Biochemist: What is the target, and where does the binder sit?

Structural biologist: It is a metal-sensing transcriptional repressor from an unclassified Leptolyngbya, possibly just one domain. The binder, a nanobody, sits against a helical surface with both hydrophobic and charged side chains. All structures and binding effects here are computed, and none has been tested experimentally.

Biochemist: These are the sequences, numbered sequentially rather than by an antibody scheme.

Target: MKTPPTPHCPDHQRRLRAVVKRLVIELGHLEHSLADGLQDANIRAAATGLDTAIDCLNEHLANCRDRAAHRAA

Starting nanobody: QVQLVETGGGLVQAGGSLRLSCAASGNISTIRIMGWFRQAPGKQRELVAAIALLGKTKYADSVKGRFTISRDNTKGSVYLQMNSLKPEDTAVYYCAAADATGGWYDYDYWGRGTQVTVSS

Backbone model:
């Protein structure tokens, strides 16, 4: 007997949470480089880009939680 | 795995200043946002100020211009400089930290709080 896949895979959300955690760690490394006086425009742009990417992923994850809460209700 | 310890609370006269400190320990490498919340008796807990890893800040309107949040990423510490204190600022102040997937409003770790009392 086959069961259809669910629309929101818990493995998908778990993988994205792991990605976000790794990106925050790397953002900390770039921030440390900036604080140590590496005032490079490309490093600053990379850190800002990572920060934006984390916001986007967290928005996606927040929307998944909202949809799950509506279904349970 | 993250522990937060607040210090610096106390009793102060209106118009005075206090500086709150929060030390974070444990596995803090995934903490992106730290902040201060406060709760007065009979009121809901409210965000006072928050600071992200790259230094972006948010403040409650009621404290803007009087309070300054700052962060020492090397020490894992967050500070709240509170100037021009008013009796309305009387509350328990809580340090909080958001894990990597938390936002400005979803905090995973909380300190026990420190009392701030502003007298007339």
């Amino acid at each position: 007997m086959k069961t259809p896949p669910t629309p929101h895979c818990p493995d998908h959300q778990r993988r994205l949470r792991a990605v976000v955690k790794r990106l925050v760690i790397e953002l900390g490394h770039l921030e440390h480089s900036l604080a140590d006086g590496l005032q490079d425009a490309n490093i600053r742009a990379a850190a800002t880009g990572l920060d934006t990417a984390i916001d986007c992923l967290n928005e996606h994850l927040a929307n998944c939680r909202d949809r799950a809460a509506h279904r349970a209700a | 795995q993250v522990q937060l310890v607040e210090t610096g609370g106390g009793l102060v006269q209106a118009g005075g200043s206090l500086r709150l400190s929060c030390a974070a320990s444990g596995n803090i490498s995934t903490i992106r946002i730290m902040g201060w919340f406060r709760q007065a008796p009979g009121k809901q807990r409210e965000l006072v100020a928050a600071i992200a890893l790259l230094g972006k800040t948010k403040y409650a309107d009621s404290v803007k211009g009087r309070f300054t949040i700052s962060r020492d990423n090397t020490k894992g510490s967050v500070y709240l400089q509170m100037n021009s204190l008013k009796p309305e600022d009387t509350a328990v102040y809580y340090c909080a930290a958001a894990d990597a997937t938390g936002g400005w409003y979803d905090y995973d770790y909380w300190g026990r709080g420190t009392q701030v009392t502003v007298s007339s």

Each step edits the nanobody and is compared with the current lead, initially this sequence. What does Ser29Arg do in CDR1?

Structural biologist: Ser29 only grazes the target's Val24 and Ile25. Predicted binding is about the same, so the edit is not kept. Arginine reaches far enough to rest on Ile25, apparently to little effect.

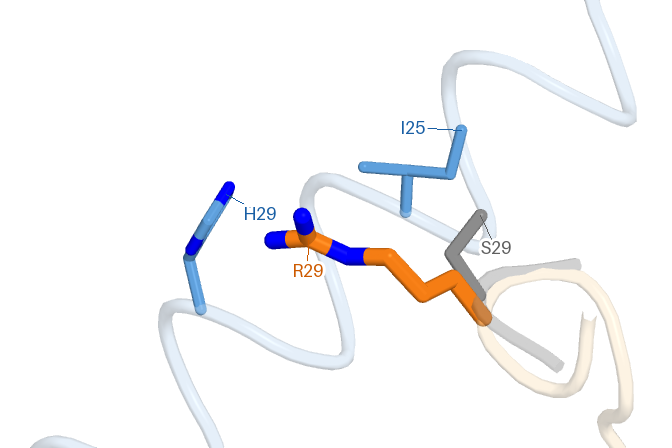
Ser29Arg near target Ile25 and His29, with the old side chain gray, the new one orange and target residues blue. Only one of the repeated predictions is pictured each time, with dashes for its possible hydrogen bonds; the discussion ignores those that don't recur across predictions.

Biochemist: And Ser29Thr/Leu54Arg/Thr101Ile?

Structural biologist: Besides Ser29, this changes CDR2's Leu54, which lies against target Leu27, Glu31, Ala47 and Asp51, and CDR3's Thr101, against target Arg17 and Val20. Predicted binding is weaker. Thr29 and Ile101 keep the old partners, while Arg54 adds a salt bridge to Glu31 and a hydrogen bond to Thr48. The binder's Gly102 gains a backbone bond to Asn58, but its framework Asn73 loses Glu31, perhaps through competition with Arg54.

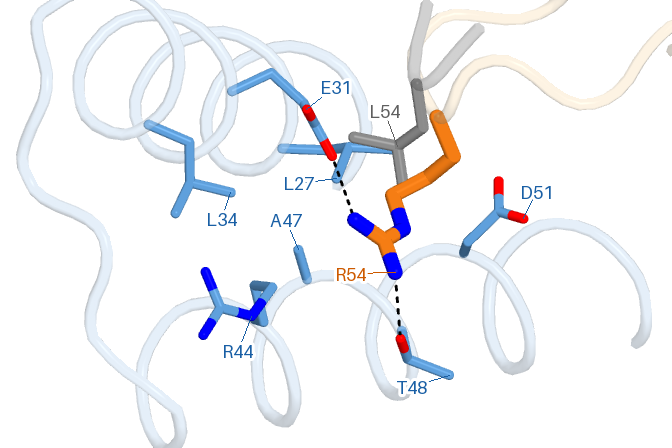
Leu54Arg among target Leu27, Glu31, Ala47, Thr48 and Asp51.

Biochemist: What about Arg32Val?

Structural biologist: Arg32, in CDR1, covers target Val24 and Ile54, forms salt bridges with Asp51 and Asp55, and hydrogen-bonds to Asp51's backbone. Predicted binding is much weaker, and the nanobody cannot be placed reliably. Valine probably lacks both the reach and the polar groups to serve this patch.

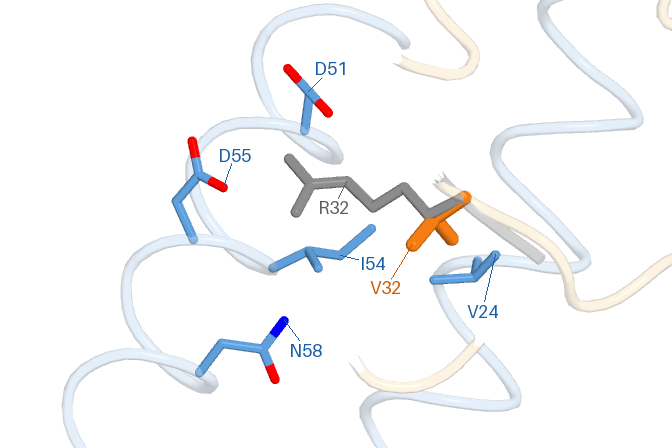
Arg32Val, laid onto the earlier pose, near target Val24, Asp51, Ile54 and Asp55.

Biochemist: How does Ser29Arg/Arg32Tyr/Thr101Gly fare?

Structural biologist: The old residues touch Val24 and Ile25 lightly, the aspartate patch, and Arg17 and Val20, respectively. Predicted binding is stronger, making this the current lead. Tyr32 lies against Val24 and Ile54 and hydrogen-bonds to both aspartates. Gly101's backbone bonds to target Asn58 and Arg65, while Arg29 stays peripheral. A ring with a polar tip plausibly suits the mixed patch, and glycine may let CDR3 settle closer, but neither edit is isolated.

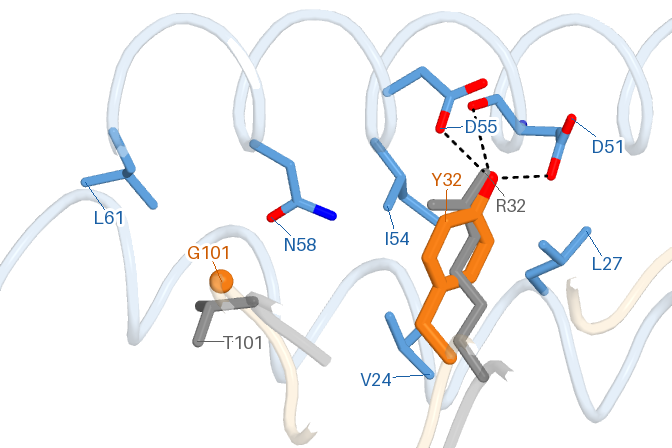
Arg32Tyr and Thr101Gly with target Val24, Asp51, Ile54, Asp55 and Asn58.

Biochemist: What happens with Leu53Ile/Leu54Ile/Trp104Tyr?

Structural biologist: The CDR2 leucines together cover target Leu27, Gly28, Glu31, Ala47 and Asp51, and CDR3's Trp104 hydrogen-bonds to Asp55. The trio gives much weaker predicted binding. Ile53 loses Gly28, Ile54 retains only Asp51, Tyr104 has no lasting partner, and binder Asn73 lets go of Glu31. Isoleucine branches nearer the backbone, which may spoil the fit despite similar hydrophobicity.

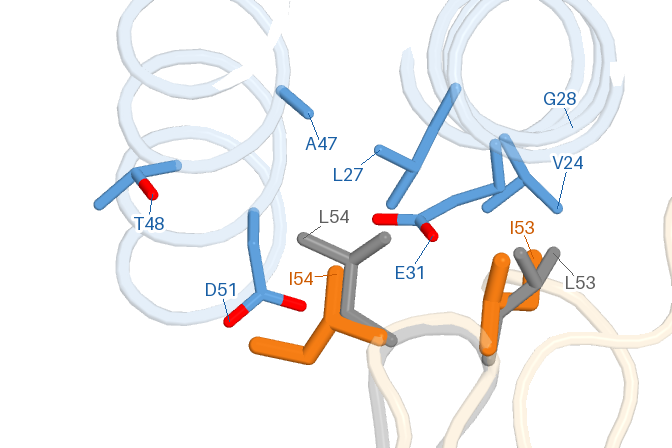
Leu53Ile and Leu54Ile by target Leu27, Gly28, Glu31, Ala47 and Asp51.

Biochemist: And Ala100His/Gly101Thr/Asp106Asn, all in CDR3?

Structural biologist: Ala100 rests on target Val20 and Lys21, Gly101 bonds to Asn58 and Arg65, and Asp106 forms a salt bridge with Arg65. Predicted binding is much weaker. His100 adds Val24 and a backbone bond to Asn58, but Thr101 trades its hydrogen bonds for contact with Arg17, and neutral Asn106 only brushes Arg65. Those polar losses probably outweigh the gains.

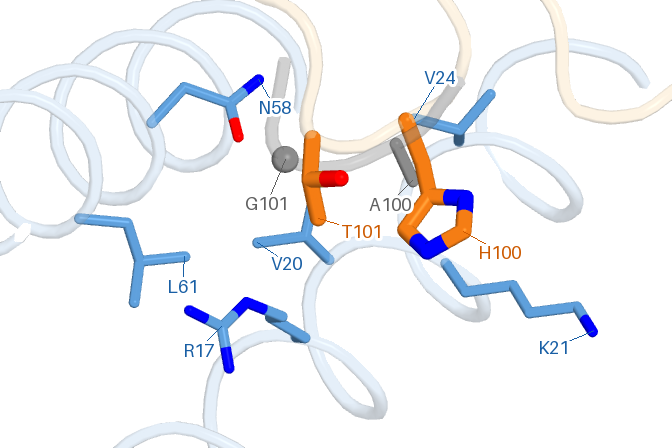
Ala100His and Gly101Thr near target Arg17, Val20, Lys21, Val24 and Asn58.

Biochemist: What comes of Asp99Asn/Gly101Arg/Tyr105Asp?

Structural biologist: Asp99 skims target Lys21, Gly101 makes those backbone bonds, and Tyr105 has no consistent partner. Here predicted binding is much weaker. Asn99 meets Lys21, but binder Thr30 and Ala100 lose it. Arg101 hardly reaches Asn58, and Asp105 stays unengaged. A bulky cation may sit poorly near the target's arginines.

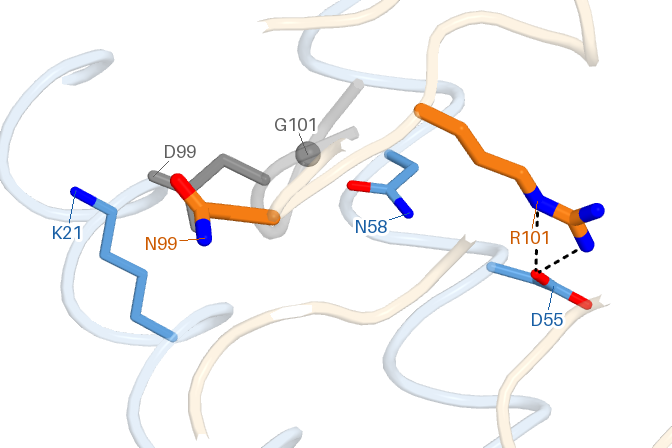
Gly101Arg and Asp99Asn, with the old binder laid onto the new pose, near target Lys21, Asp55 and Asn58.

Biochemist: What about Leu53Gly/Gly102Pro?

Structural biologist: Leu53 covers target Leu27, Gly28 and Glu31, while Gly102 just brushes Asn58 and Arg65. Predicted binding comes out weaker. Pro102 meets Ala62, binder Asp99 pairs with Lys21, and Leu54's backbone bonds to Glu31. However, Gly53 keeps only faint contacts, Asn73 loses Glu31, and Ala100 loses Lys21. Removing leucine's hydrophobic surface is a likely cost.

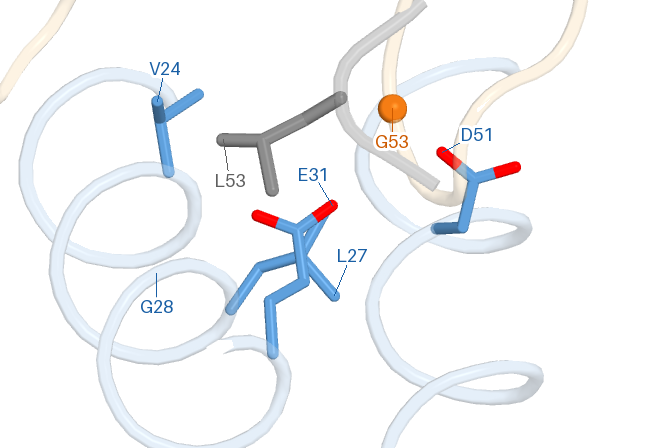
Leu53Gly beside target Leu27, Gly28, Glu31 and Asp51.

Biochemist: And Arg29Thr/Ala100Gln/Gly103Gln?

Structural biologist: Arg29 grazes target Val24, Ile25 and His29, Ala100 sits on Val20 and Lys21, and Gly103 skims Asn58. The result is weaker predicted binding. Thr29 remains marginal and Gln103 hydrogen-bonds to Glu59, but Gln100 shifts to Arg17 and Gly101 loses its bond to Arg65. The larger side chains may displace the loop.

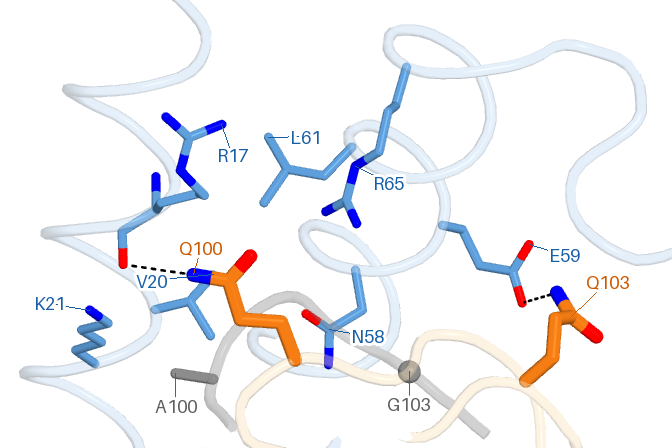
Ala100Gln and Gly103Gln with target Arg17, Val20, Lys21, Asn58 and Glu59.

Biochemist: How does Tyr32Val/Lys56Glu/Gly103Val compare?

Structural biologist: Tyr32 bonds to both target aspartates, CDR2's Lys56 forms a salt bridge with Asp55, and Gly103 lies near Asn58. Predicted binding is much weaker, with no trustworthy docking arrangement. Valine at 32 had that effect alone earlier, and Glu56 would also face a like charge.

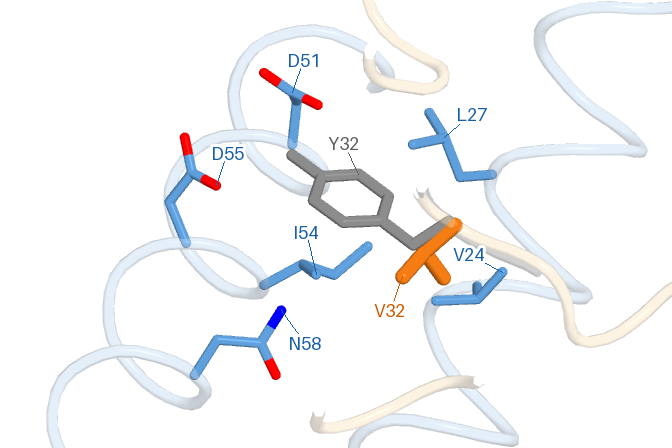
Tyr32Val, laid onto the earlier pose, near target Val24, Asp51, Ile54 and Asp55.

Biochemist: What does Tyr105Asp do by itself?

Structural biologist: Tyr105 holds no lasting contact with the target. Predicted binding is essentially unchanged, and the current lead stays. Asp105 finds no partner either, suggesting that the earlier loss with Asp99Asn/Gly101Arg/Tyr105Asp came mainly from the other edits.

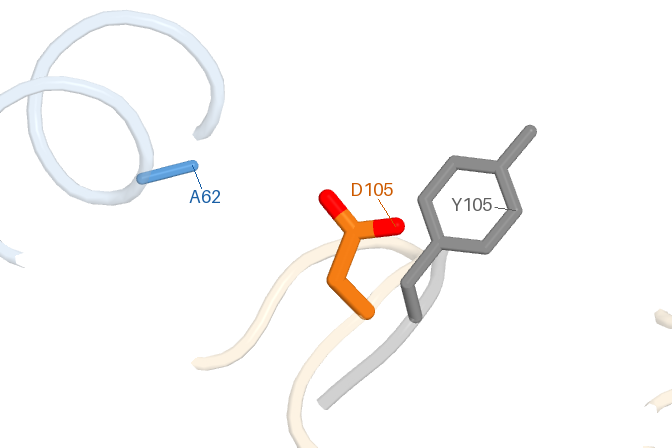
Tyr105Asp near target Ala62.

Biochemist: And Ile33Val/Tyr105Asp?

Structural biologist: Neither CDR1's Ile33 nor Tyr105 consistently touches the target. Predicted binding is stronger, and both edits enter the current lead. Val33 stays out of contact, while Asp105 just brushes Ala62 and Arg65. Since Tyr105Asp alone was neutral, Ile33Val seems to matter, by itself or in combination, though the contacts don't explain how.

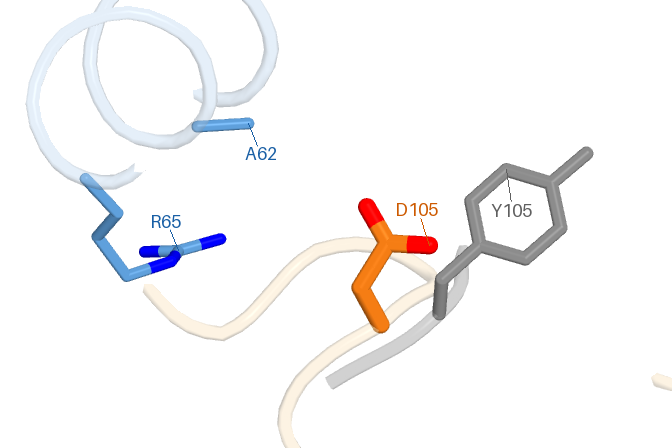
Tyr105Asp near target Ala62 and Arg65.

Biochemist: What about Ala100Met?

Structural biologist: In the current lead, Ala100 nestles against target Val20, Lys21 and Val24, with its backbone bonded to Asn58. Methionine makes predicted binding weaker. It gives up those contacts for Arg17, suggesting that the spot fits a methyl group better than a long chain.

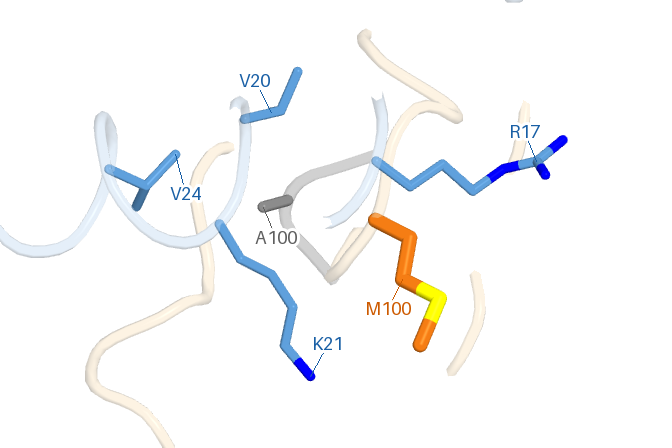
Ala100Met with target Arg17, Val20, Lys21 and Val24.

Biochemist: What follows from Arg29Thr/Tyr32Trp/Leu54Met?

Structural biologist: Arg29 now rests on target Ile25, Tyr32 spans Val24, Ile54 and the aspartates, and Leu54 covers Leu27, Glu31, Ala47 and Asp51. Predicted binding holds about level, so nothing is kept. Thr29 makes only light contact. Trp32 covers the same patch, bonding to Asp51 but not Asp55, and Met54 keeps leucine's partners while adding a backbone bond to Asp51. Both replacements seem tolerated, although opposing effects could cancel.

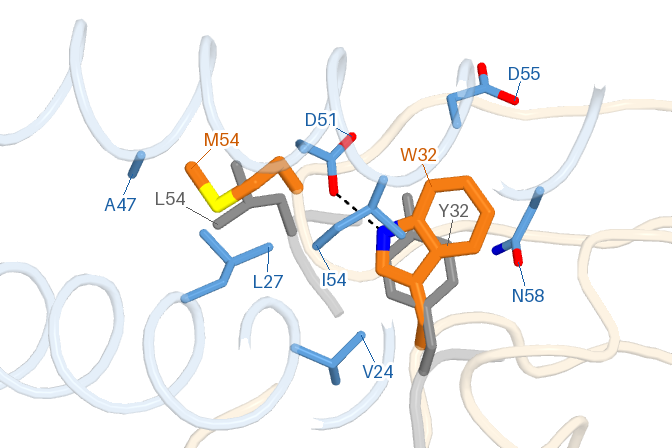
Tyr32Trp and Leu54Met among target Val24, Leu27, Ala47, Asp51, Ile54 and Asp55.

Biochemist: And Trp104Tyr alone?

Structural biologist: Trp104 donates a hydrogen bond to target Asp55. With tyrosine, predicted binding is weaker. Tyr104 scarcely touches Asp55, so the indole probably positions its donor better than the phenol does.

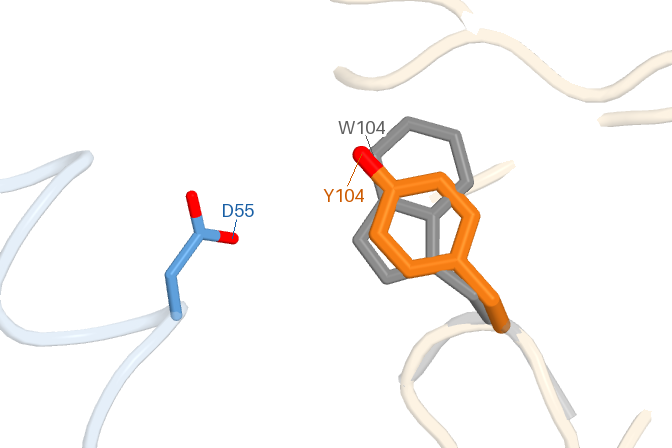
Trp104Tyr beside target Asp55.

Biochemist: How about Arg29Leu/Tyr32Arg/Gly101Asn?

Structural biologist: Arg29 meets target Ile25, Tyr32 bonds to the aspartates, and Gly101 lightly touches Arg17, Val20, Asn58, Leu61 and Arg65. Predicted binding is much weaker. Leu29 makes little contact and Asn101 leans on Arg17. Arg32 restores its salt bridges, yet binder Lys56 and Trp104 both lose Asp55. Arginine may compete with them for that carboxylate, though the edits' effects can't be separated.

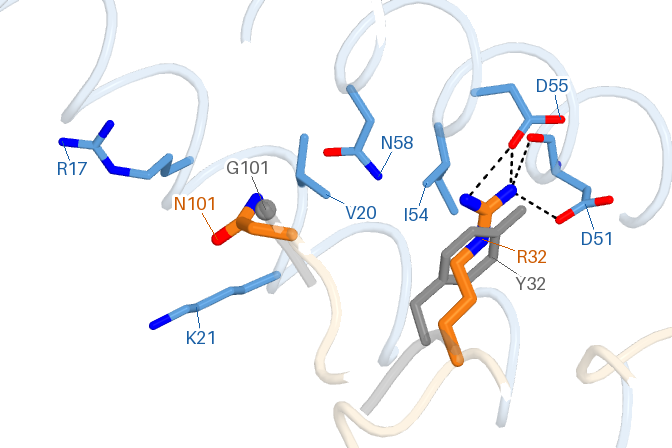
Tyr32Arg and Gly101Asn with target Arg17, Val20, Asp51, Ile54 and Asp55.

Biochemist: What does Ala98Pro do?

Structural biologist: Ala98, at the base of CDR3, has no regular target partner. Predicted binding is stronger, and this becomes the current lead. Pro98 makes no lasting contact either, but binder Arg29 now meets Gly28 and His32 and forms a salt bridge with Glu31. Meanwhile binder Thr30 leaves Lys21 and Ile25, and Ala100 leaves Val20. Proline restricts the backbone, so it may act by adjusting how the loops sit.

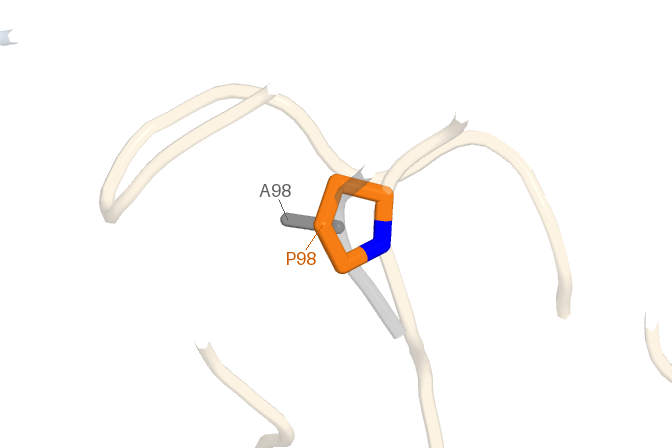
Ala98Pro, with no target residue close enough to be drawn.

Biochemist: And Ile31Phe?

Structural biologist: Ile31, in CDR1, only skims target Val24. Predicted binding is weaker. Phe31 touches Val24 just as lightly, so the contacts offer no explanation.

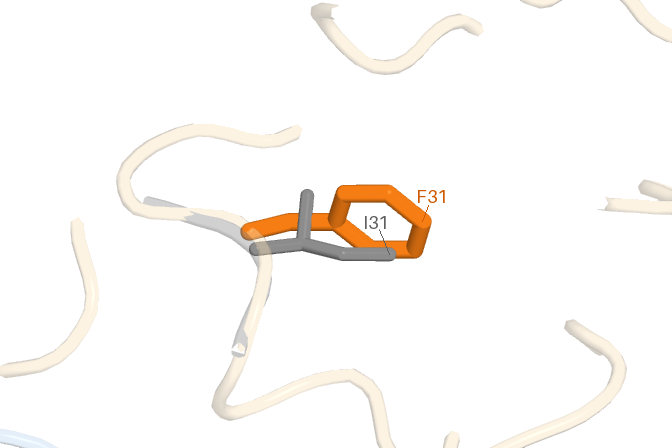
Ile31Phe, with no target residue close enough to be drawn.

Biochemist: What about Ala100Glu/Gly101Gln?

Structural biologist: Ala100 rests on target Lys21, and Gly101's backbone now bonds to Arg17. The pair leaves predicted binding weaker. Glu100 finds no stable partner despite the nearby positive charges. Gln101 lies along Arg17, Val20 and Lys21 without the hydrogen bond, while binder Tyr32 gains one to Asp51's backbone. Again, this turn seems to prefer small residues.

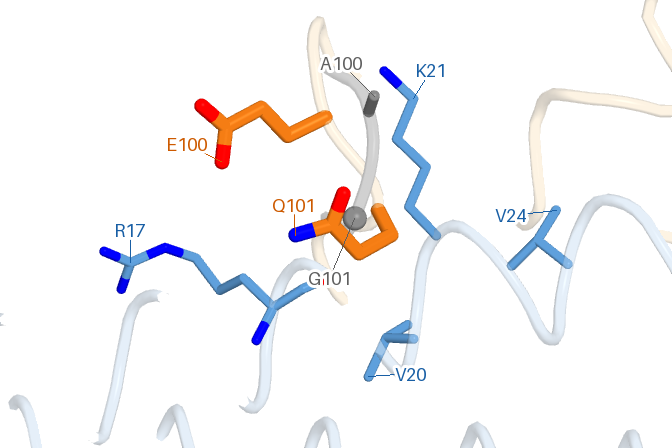
Ala100Glu and Gly101Gln near target Arg17, Val20, Lys21 and Val24.

Biochemist: Which design is best overall?

Structural biologist: The one carrying Ser29Arg/Arg32Tyr/Ile33Val/Ala98Pro/Thr101Gly/Tyr105Asp. Its predicted binding is much stronger than the starting nanobody's, and its interface is modeled with confidence.

Final nanobody: QVQLVETGGGLVQAGGSLRLSCAASGNIRTIYVMGWFRQAPGKQRELVAAIALLGKTKYADSVKGRFTISRDNTKGSVYLQMNSLKPEDTAVYYCAAPDAGGGWDDYDYWGRGTQVTVSS

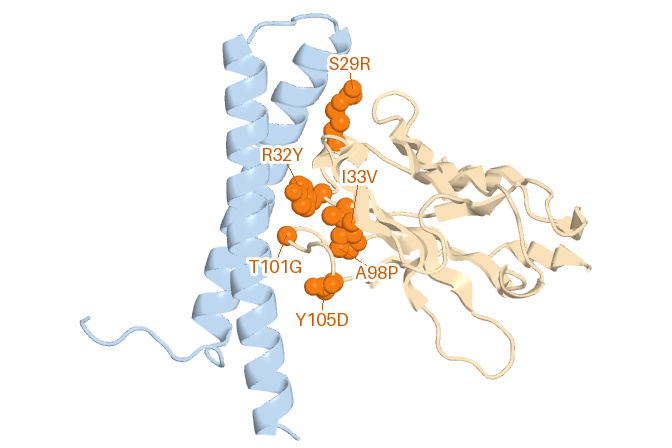
The whole final complex, with the target pale blue, the binder pale orange and side chains that differ from the start as orange spheres.

Biochemist: So what does this target want from a binder?

Structural biologist: The predictions favor a large side chain with a hydrogen-bond donor at binder position 32, covering target Val24, Leu27 and Ile54 while reaching Asp51 and Asp55. Tyrosine does this, and tryptophan appears tolerated. Binder Lys56 pairs with both aspartates, and Trp104 bonds to Asp55.

Around target Leu27 and Glu31, they favor leucines at binder 53 and 54, with methionine a possible alternative at 54. Binder Asn73 and Arg29 engage Glu31, although Arg29 made no difference when introduced alone. Near the target's basic residues, they favor small Ala100 and Gly101, plus an acidic Asp106 for Arg17 and Arg65. Pro98, and Val33 alongside Asp105, appear to help indirectly.

They disfavor valine at 32, phenylalanine at 31, tyrosine at 104 and larger residues at 100. Bulk at 101, and isoleucine or glycine in place of the CDR2 leucines, also look unfavorable, though those edits appear only in combinations. A new salt bridge is not enough for stronger predicted binding when neighboring contacts are lost.